The binder covers a surface of a eukaryotic RNA helicase where two helical segments meet their adjoining loops. A proline-containing loop, aromatic side chains and charged residues of both signs all contribute to this patch.

Target sequence: MAGTSERQRSGMASDEKLGRVTSDGLEPITSFDEMGLKDDVLRGIYQYGYEKPSAIQQRAVRSIIGGHDVIAQAQSGTGKTSMIALSVCHLVDTSYRDVQALILCPTRELAAQTEKLILGVGNFINIQVHACVGGKSVGEDIRKLEHGVHVVCGTPGRVFDMIKRRTLRTRAMKLLVLDESDEMLSRGFKDQIYDVYRYLPPELQVCLVSATLAHETLEMTKKFMTDPVRIPAQREI

The binder is a nanobody, with three complementarity-determining regions (CDRs) supported by a framework.

Starting sequence: QVQLVESGGGLVQAGGSLRLSCAASGFTSPIKVMAWYRQAPGKEREWVAAIVGILGVLKYADSVKGRFTISRDNAKNTVYLQMNSLKPEDTAVYYCYVKSGSSYWGQGTQVTVSA

Backbone model:
Amino acid sequence: MAGTSERQRSGMASDEKLGRVTSDGLEPITSFDEMGLKDDVLRGIYQYGYEKPSAIQQRAVRSIIGGHDVIAQAQSGTGKTSMIALSVCHLVDTSYRDVQALILCPTRELAAQTEKLILGVGNFINIQVHACVGGKSVGEDIRKLEHGVHVVCGTPGRVFDMIKRRTLRTRAMKLLVLDESDEMLSRGFKDQIYDVYRYLPPELQVCLVSATLAHETLEMTKKFMTDPVRIPAQREI
Amino acid sequence: QVQLVESGGGLVQAGGSLRLSCAASGFTSPIKVMAWYRQAPGKEREWVAAIVGILGVLKYADSVKGRFTISRDNAKNTVYLQMNSLKPEDTAVYYCYVKSGSSYWGQGTQVTVSA
Repeated sequence: MAGTSERQRSGMASDEKLGRVTSDGLEPITSFDEMGLKDDVLRGIYQYGYEKPSAIQQRAVRSIIGGHDVIAQAQSGTGKTSMIALSVCHLVDTSYRDVQALILCPTRELAAQTEKLILGVGNFINIQVHACVGGKSVGEDIRKLEHGVHVVCGTPGRVFDMIKRRTLRTRAMKLLVLDESDEMLSRGFKDQIYDVYRYLPPELQVCLVSATLAHETLEMTKKFMTDPVRIPAQREI
Repeated sequence: QVQLVESGGGLVQAGGSLRLSCAASGFTSPIKVMAWYRQAPGKEREWVAAIVGILGVLKYADSVKGRFTISRDNAKNTVYLQMNSLKPEDTAVYYCYVKSGSSYWGQGTQVTVSA
């Protein structure tokens, strides 16, 4: 049986140290210094006021920055947005003005929060971020994207519109984050998420963050991911 | 040891067809992506078609949709690109790409489409 193999057979384990292995089988990394983050990202973390990684950060950041597809089960208030911000700042190469990370969010408010946090953590790398959200000027989105940014956060509909207009260029994207995936699906964004995904480069890394892993969320992971590292929800303290 | 061996490129007239093959061997990790990329002179490399994930989701760039078909033979670990209705703008070096933990690239095969 693949599920009982000591050699991590089937989709339950990968050959990489960080692949298919869930956090239950890995020691948490309790210091930002030990995660393998770039020095200027570490400076940004400490300047922003973080001292110790949250539980989700301790379990997930190394897998994300290592390039694995990740399913992180996390609720609000657990440090999931800062987990995303740290990882994005590490993975982005700010010597290029191409969009390299795309973060889809269910609300304008979460997209704006995520933008602020990435800018804060990425202060020493001069990261450029734009929030593409419905209900705001399309012309402003176009101007920011034409100027060039490294990261886009946004709601699925506005992001897809910018892709269709060819103002959000997808060629250099190497990371897709689906934040609050259960909430995005409950809001009816499924088709828009799939539409966005179809335009992204196939070598894309996908990170899915969701408080729950309902059937529809799990089906999405099977379509977008291969052999993801699963980080289960931590039991309440 | 990972190897990617491409074949099937060549010179063809506009409107013609070619079939590219890429035989992949030596992978020890699950294959996430099998894809074709291309690079025309003076342009950046771009993806063309891919088979992604455990369900084998097919992706195509808009410029080739309806004309190109990607497929694979899992028994042979071979990915194919059937290119129909070729245009001069399809002229490029075509690269086989596999992601399996790491990313691996073939050496490329030239496709030239004359007017």

Residues are numbered sequentially along each chain, not by an antibody scheme. All structures and binding outcomes described here are computed rather than measured.

In the starting model, binder Val33, Tyr37, Trp47, Ala50 and Val52 gather around target Pro202. Binder Lys32, Glu44 and Asp62 form salt bridges with target Asp69, Arg171 and Arg166, respectively. Each mutant alters the binder and is compared with the best design so far.

## Mutant 1: p.Lys99Gln

With p.Lys99Gln applied in CDR3, predicted binding is essentially maintained. Lysine and glutamine both merely graze target Glu203, so the charge appears to contribute little here. The binder shifts, and its Tyr97 takes over from its Tyr37 in hydrogen bonding to Glu203. The starting design is retained.

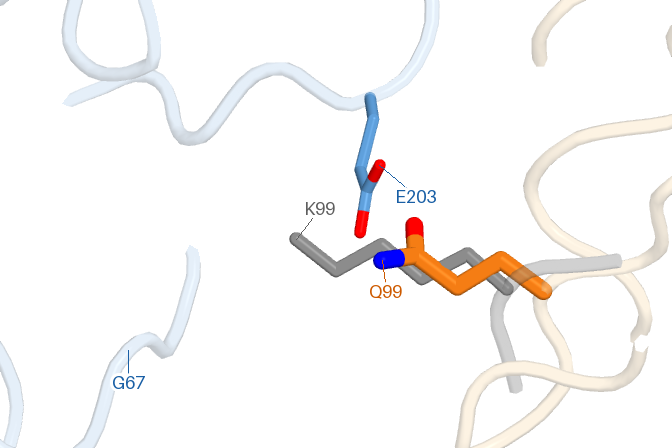
The p.Lys99Gln site, with the old side chain in gray, the new one in orange, and target Gly67 and Glu203 in blue. These views use one predicted model apiece and draw its polar contacts as dashes; some don't hold up in repeat predictions, and the text doesn't count them.

## Mutant 2: p.Ile54Glu

Introduced into CDR2, p.Ile54Glu produces a large predicted gain in binding. Isoleucine only brushes target Lys222, Met225 and Thr226. Glutamate rests against Lys222, and its backbone hydrogen bonds to Thr226 and to the backbones of Lys222 and Met225. Binder Leu55 also gains a backbone bond to Lys222. A polar side chain may help the loop settle where the main chains can pair. The mutation is carried forward.

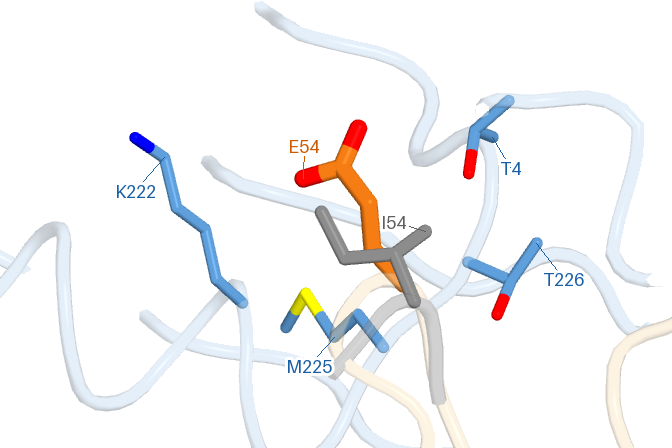
The p.Ile54Glu site with target Thr4, Lys222, Met225 and Thr226.

## Mutant 3: p.Lys99Gln

On the Glu54 background, p.Lys99Gln is classified computationally as strongly affinity-reducing. Binder Lys99 now donates a hydrogen bond to the backbone of target Glu203, which the shorter glutamine scarcely reaches. Binder Glu54 also loses its backbone bonds to target Lys222 and Met225. A previously neutral mutation seems to become costly once the lysine has a partner, and Lys99 stays.

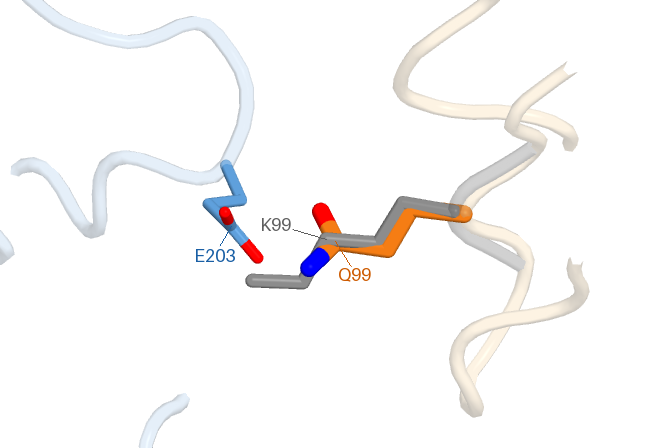
The p.Lys99Gln site beside target Glu203.

## Mutant 4: p.Leu55Gly

With p.Leu55Gly applied in CDR2, binding is expected to fall. Leucine lies against target Lys222 and pairs with its backbone, whereas glycine holds no stable contact. The binder moves, breaking the salt bridge from its Lys32 to target Asp69. Glycine removes packing surface and probably loosens the loop, and Leu55 is kept.

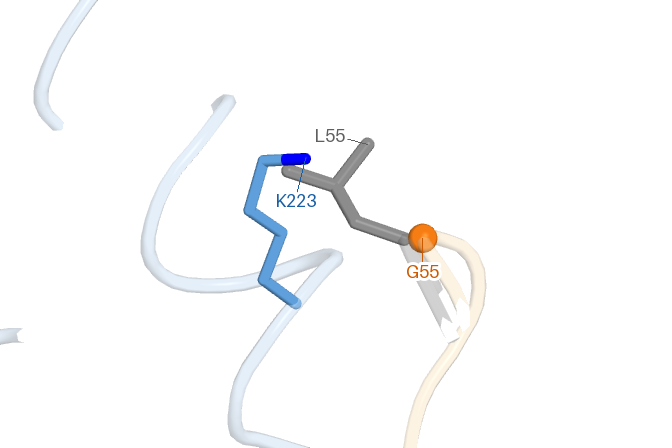
The p.Leu55Gly site near target Lys223, with the old binder superimposed on the new pose.

## Mutant 5: p.Tyr97Ser

Introduced into CDR3, p.Tyr97Ser produces a large loss in modelled binding. Tyrosine leans on target Glu203, and the small serine loses that contact. As the binder repositions, its Pro30 leaves target Asp227 and its Lys32 leaves target Asp69. The ring may help steady this particular orientation. The mutant is discarded.

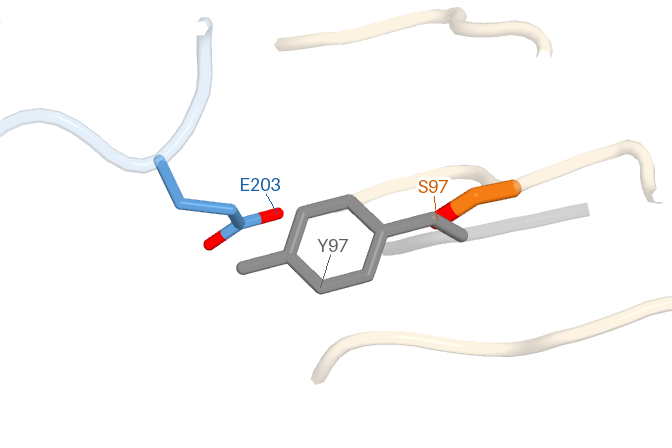
The p.Tyr97Ser site with target Glu203.

## Mutant 6: p.Glu54Leu

The CDR2 mutant p.Glu54Leu is predicted to be strongly affinity-reducing. The backbone bonds to target Lys222, Met225 and Thr226 give way to a glancing contact with Thr226. Leucine thus resembles the original isoleucine, suggesting that in this background a hydrophobic side chain fails to support the main-chain pairing. Glu54 is retained.

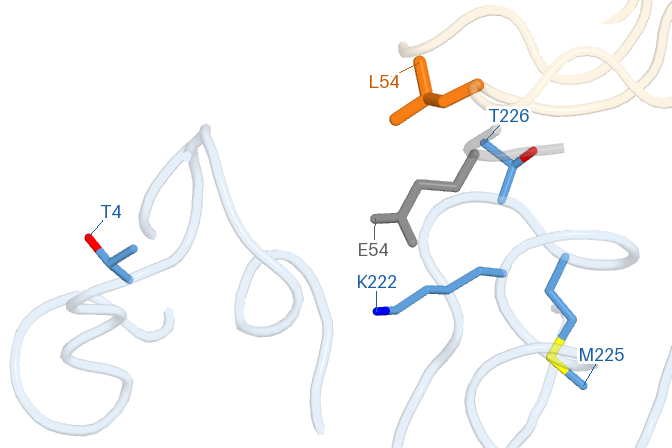
The p.Glu54Leu site with target Thr4, Lys222, Met225 and Thr226.

## Mutant 7: p.Ile31Tyr

With p.Ile31Tyr applied in CDR1, predicted binding is reduced. Both residues only skim target Thr226, so the larger ring adds no firm contact. Neighbouring binder Pro30 loses its packing against target Asp227, but the contacts otherwise explain little. Ile31 remains.

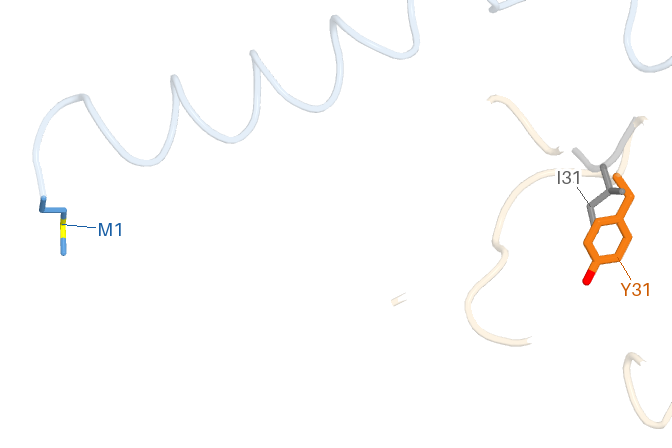
The p.Ile31Tyr site with target Met1.

## Mutant 8: p.Val52Ile and p.Leu55Phe

Introduced together into CDR2, p.Val52Ile and p.Leu55Phe produce a large computed loss in binding. Ile52 still meets target Pro202 and Phe55 still meets target Lys222, but the binder shifts and its positions 54 and 55 both lose their backbone bonds to Lys222. The extra bulk may displace the loop, although neither mutation can be blamed individually. Neither is kept.

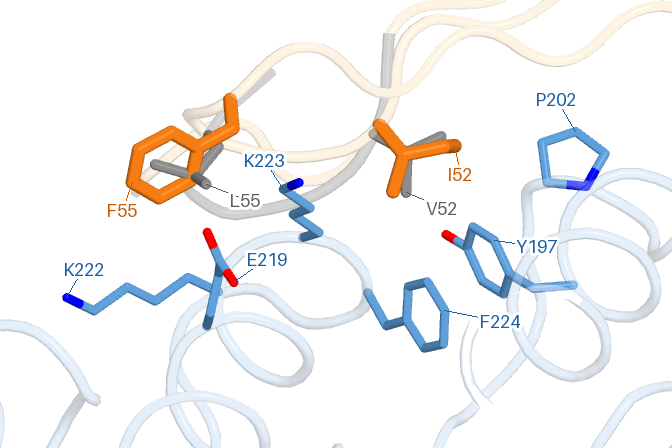
The p.Val52Ile and p.Leu55Phe sites with target Tyr197, Pro202, Glu219, Lys222, Lys223 and Phe224.

## Mutant 9: p.Glu54Leu and p.Lys59Arg

The CDR2 combination of p.Glu54Leu and p.Lys59Arg is classified as affinity-reducing in the prediction. Leu54 keeps none of glutamate's steady contacts. Arg59 preserves lysine's hydrogen bonds to the backbones of target Tyr197 and Leu200, and trades packing against target Arg198 for a bond to its backbone. The loss is milder than with p.Glu54Leu alone, so arginine's additional donors may partly compensate. The pair is not adopted.

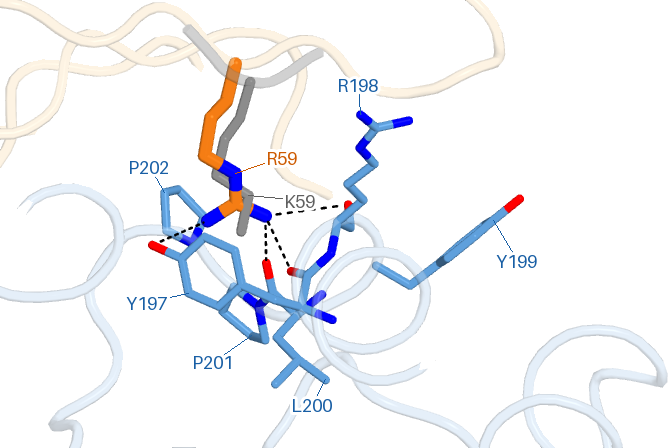
The p.Lys59Arg site with the target stretch from Tyr197 to Pro202.

## Mutant 10: p.Val33Thr and p.Val57Phe

With p.Val33Thr in CDR1 and p.Val57Phe in CDR2, binding is predicted to be enhanced. Threonine, similar in shape to valine but polar, keeps the packing against target Pro202 and adds a hydrogen bond to its backbone. Where Val57 reaches only target Lys223, Phe57 also meets Tyr194, Tyr197 and Arg198, whose rings and long side chains suit an aromatic partner.

The binder resettles, with its Ala35 and Tyr37 against Pro202. Either mutation could account for the gain, and both are carried forward.

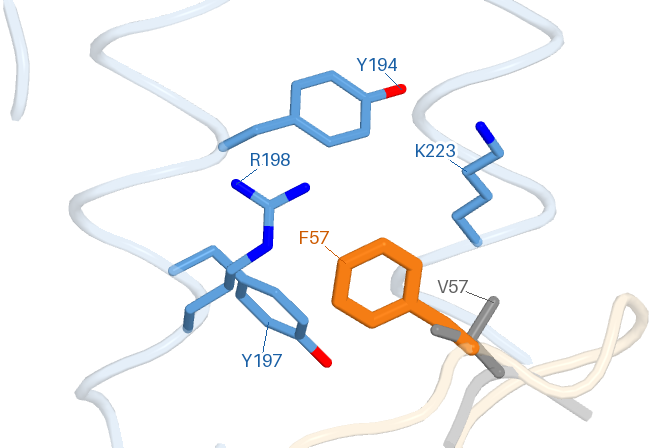
The p.Val57Phe site with target Tyr194, Tyr197, Arg198 and Lys223.

## Mutant 11: p.Tyr97Arg

Introduced into the best design so far, p.Tyr97Arg produces a large predicted loss in binding. Arginine keeps this CDR3 position against target Glu203 and even adds a salt bridge. However, the binder moves, and its Pro30, Lys32 and Ala35 lose their packing against target Asp227, Asp69 and Pro202, respectively. The new charge pair apparently cannot offset the wider disturbance. Tyr97 stays.

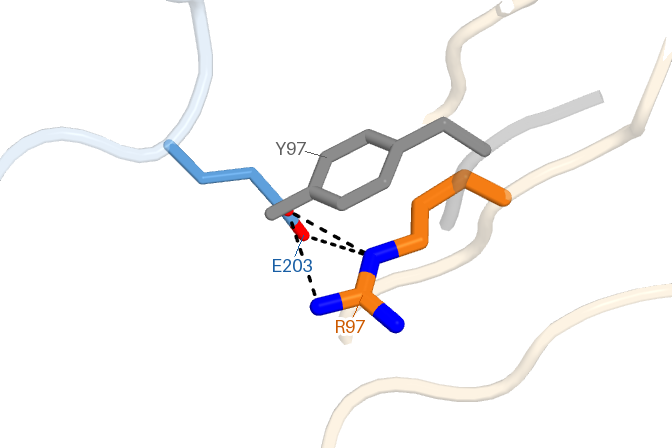
The p.Tyr97Arg site beside target Glu203.

## Mutant 12: p.Lys32Tyr

The CDR1 mutant p.Lys32Tyr is computed to be affinity-enhancing. Lysine forms a salt bridge with target Asp69, bonds to the backbone of Leu204 and lies against Thr226, whereas tyrosine makes no lasting contact. The benefit therefore seems indirect. In the shifted complex, binder Thr33 packs against and hydrogen bonds to target Thr226, while binder Tyr37 gains a bond to the backbone of target Glu203. The mutation is carried forward.

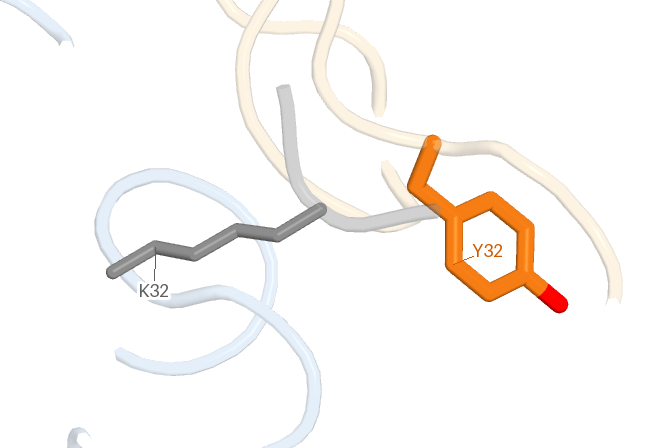
The p.Lys32Tyr site, with the old binder superimposed on the new pose and no target residue near enough to draw.

## Mutant 13: p.Tyr97Val

With p.Tyr97Val applied, modelled binding is roughly maintained. Valine gives up tyrosine's contact with target Glu203, but binder Lys99 now packs against that residue and bonds to its backbone. This compensation, or the altered background, may explain why valine is tolerated here although serine is costly in mutant 5. The mutation is not adopted.

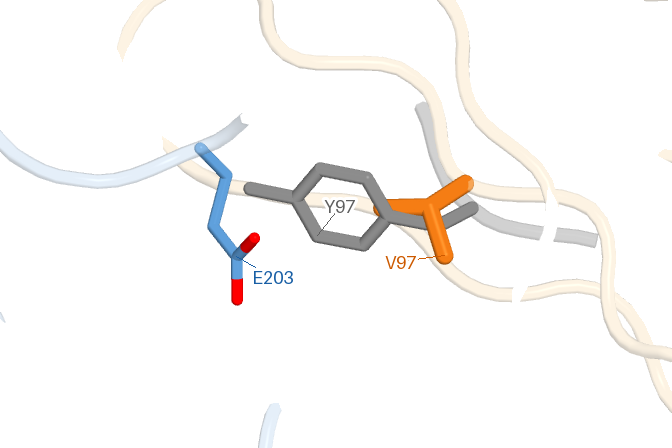
The p.Tyr97Val site with target Glu203.

## Mutant 14: p.Tyr97His

Introduced at the same CDR3 position, p.Tyr97His produces no net change in predicted binding. Histidine rests against target Glu203 as tyrosine does, making the smaller ring a plausible stand-in. Binder Lys59 loses its packing against target Pro202 without evident cost. The best design so far keeps Tyr97.

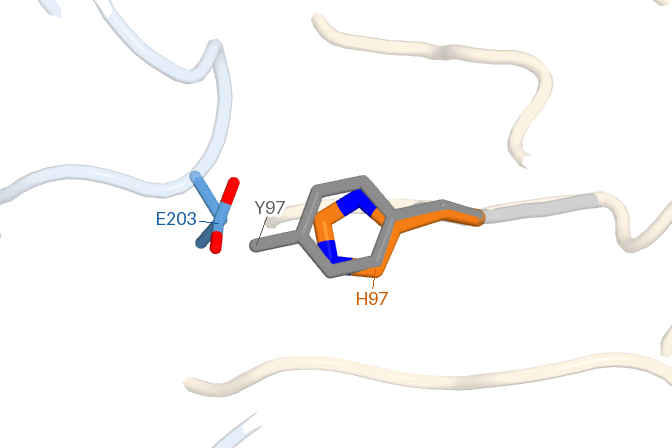
The p.Tyr97His site near target Glu203, with the old binder overlaid on the new pose.

## Mutant 15: p.Glu54Leu

In the background containing Tyr32, Thr33 and Phe57, p.Glu54Leu is predicted to be affinity-neutral. Leucine now preserves both the packing against target Lys222 and the backbone bond to it, unlike in mutants 6 and 9. What matters at this position is therefore probably main-chain placement more than negative charge. Glu54 is retained.

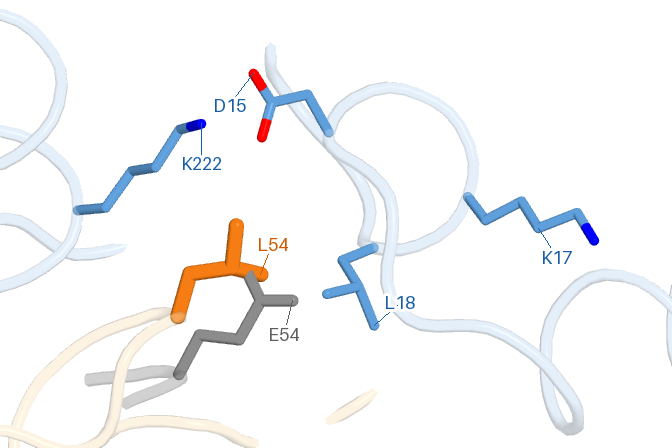
The p.Glu54Leu site with target Asp15, Lys17, Leu18 and Lys222.

## Mutant 16: p.Gly53Ile

With p.Gly53Ile applied in CDR2, expected binding is greatly reduced. Glycine lightly touches target Lys222, Lys223 and Met225, while isoleucine finds no stable partner. The binder shifts, its Thr33 parting from target Thr226 and its Tyr37 losing a hydrogen bond to target Glu203. The loop probably needs glycine's small size or conformational freedom, and Gly53 stays.

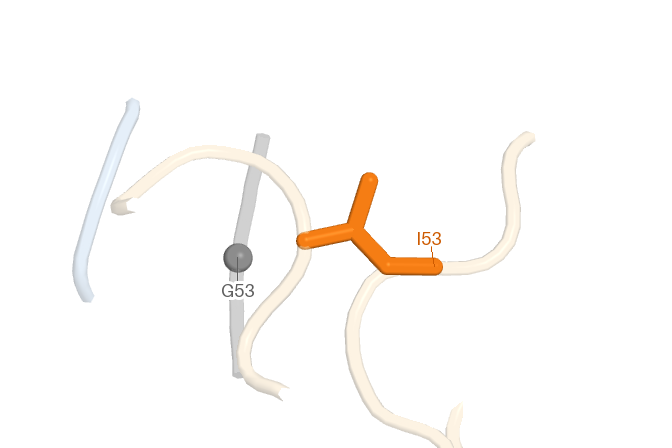
The p.Gly53Ile site, with the old binder overlaid on the new pose and no target residue close enough to show.

## Mutant 17: p.Val52Phe

Introduced into CDR2, p.Val52Phe produces a large loss in computed binding. Valine sits against target Phe224, whereas phenylalanine meets target Tyr197 in a shifted complex. Binder Glu54 loses its packing and backbone bond with target Lys222. As in mutant 8, a larger residue at position 52 accompanies lost main-chain pairing, which suggests limited room. The mutant is discarded.

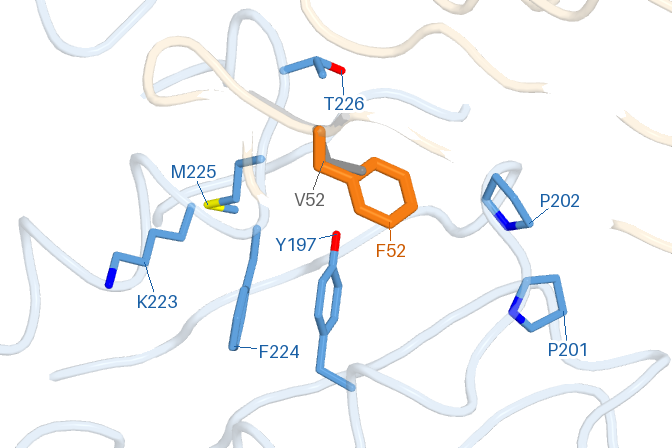
The p.Val52Phe site with target residues including Tyr197, Pro202 and Phe224.

## The final design and the target's preferences

The best design overall is mutant 12, which carries p.Lys32Tyr, p.Val33Thr, p.Ile54Glu and p.Val57Phe. It is predicted to bind far better than the starting design, and its interface is modelled with confidence.

Final sequence: QVQLVESGGGLVQAGGSLRLSCAASGFTSPIYTMAWYRQAPGKEREWVAAIVGELGFLKYADSVKGRFTISRDNAKNTVYLQMNSLKPEDTAVYYCYVKSGSSYWGQGTQVTVSA

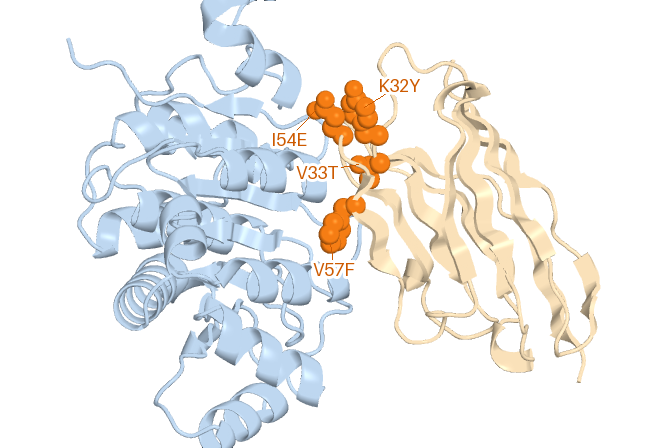
The whole final complex, with the target in pale blue, the binder in pale orange and the side chains that differ from the start as orange spheres.

The predictions favor a binder that surrounds target Pro202 with small and aromatic side chains, here Ala35, Ala50, Tyr37 and Trp47, and pairs its CDR2 backbone with target Lys222. That pairing appears best served by a compact valine at 52, glycine at 53 and leucine at 55. Glutamate at 54 supports it in both the earlier and the final background, whereas leucine does so only in the latter. An aromatic residue at 57, facing target Tyr194 and Tyr197, is favored jointly with threonine at 33. Tyrosine is preferred to lysine at 32, apparently through its effect on orientation.

Charged binder residues complete the modelled interface. Lys59 bonds to the backbones of target Tyr197 and Leu200, and Lys99 takes over the contacts with target Asp69, Leu204 and Thr226 originally made by Lys32. Binder Glu44 and Glu46 pair with target Arg171, and binder Asp62 with target Arg166, although no mutant tests these acidic positions.

The predictions disfavor added bulk at binder positions 52 and 53 and glycine at 55. They also disfavor tyrosine at 31, serine or arginine at 97, and glutamine at 99 once the lysine is engaged, while valine and histidine at 97 are tolerated in the final background. Across these mutants, preserving the overall fit appears to count for more than adding an isolated salt bridge, and a mutation's predicted effect can change with the residues around it.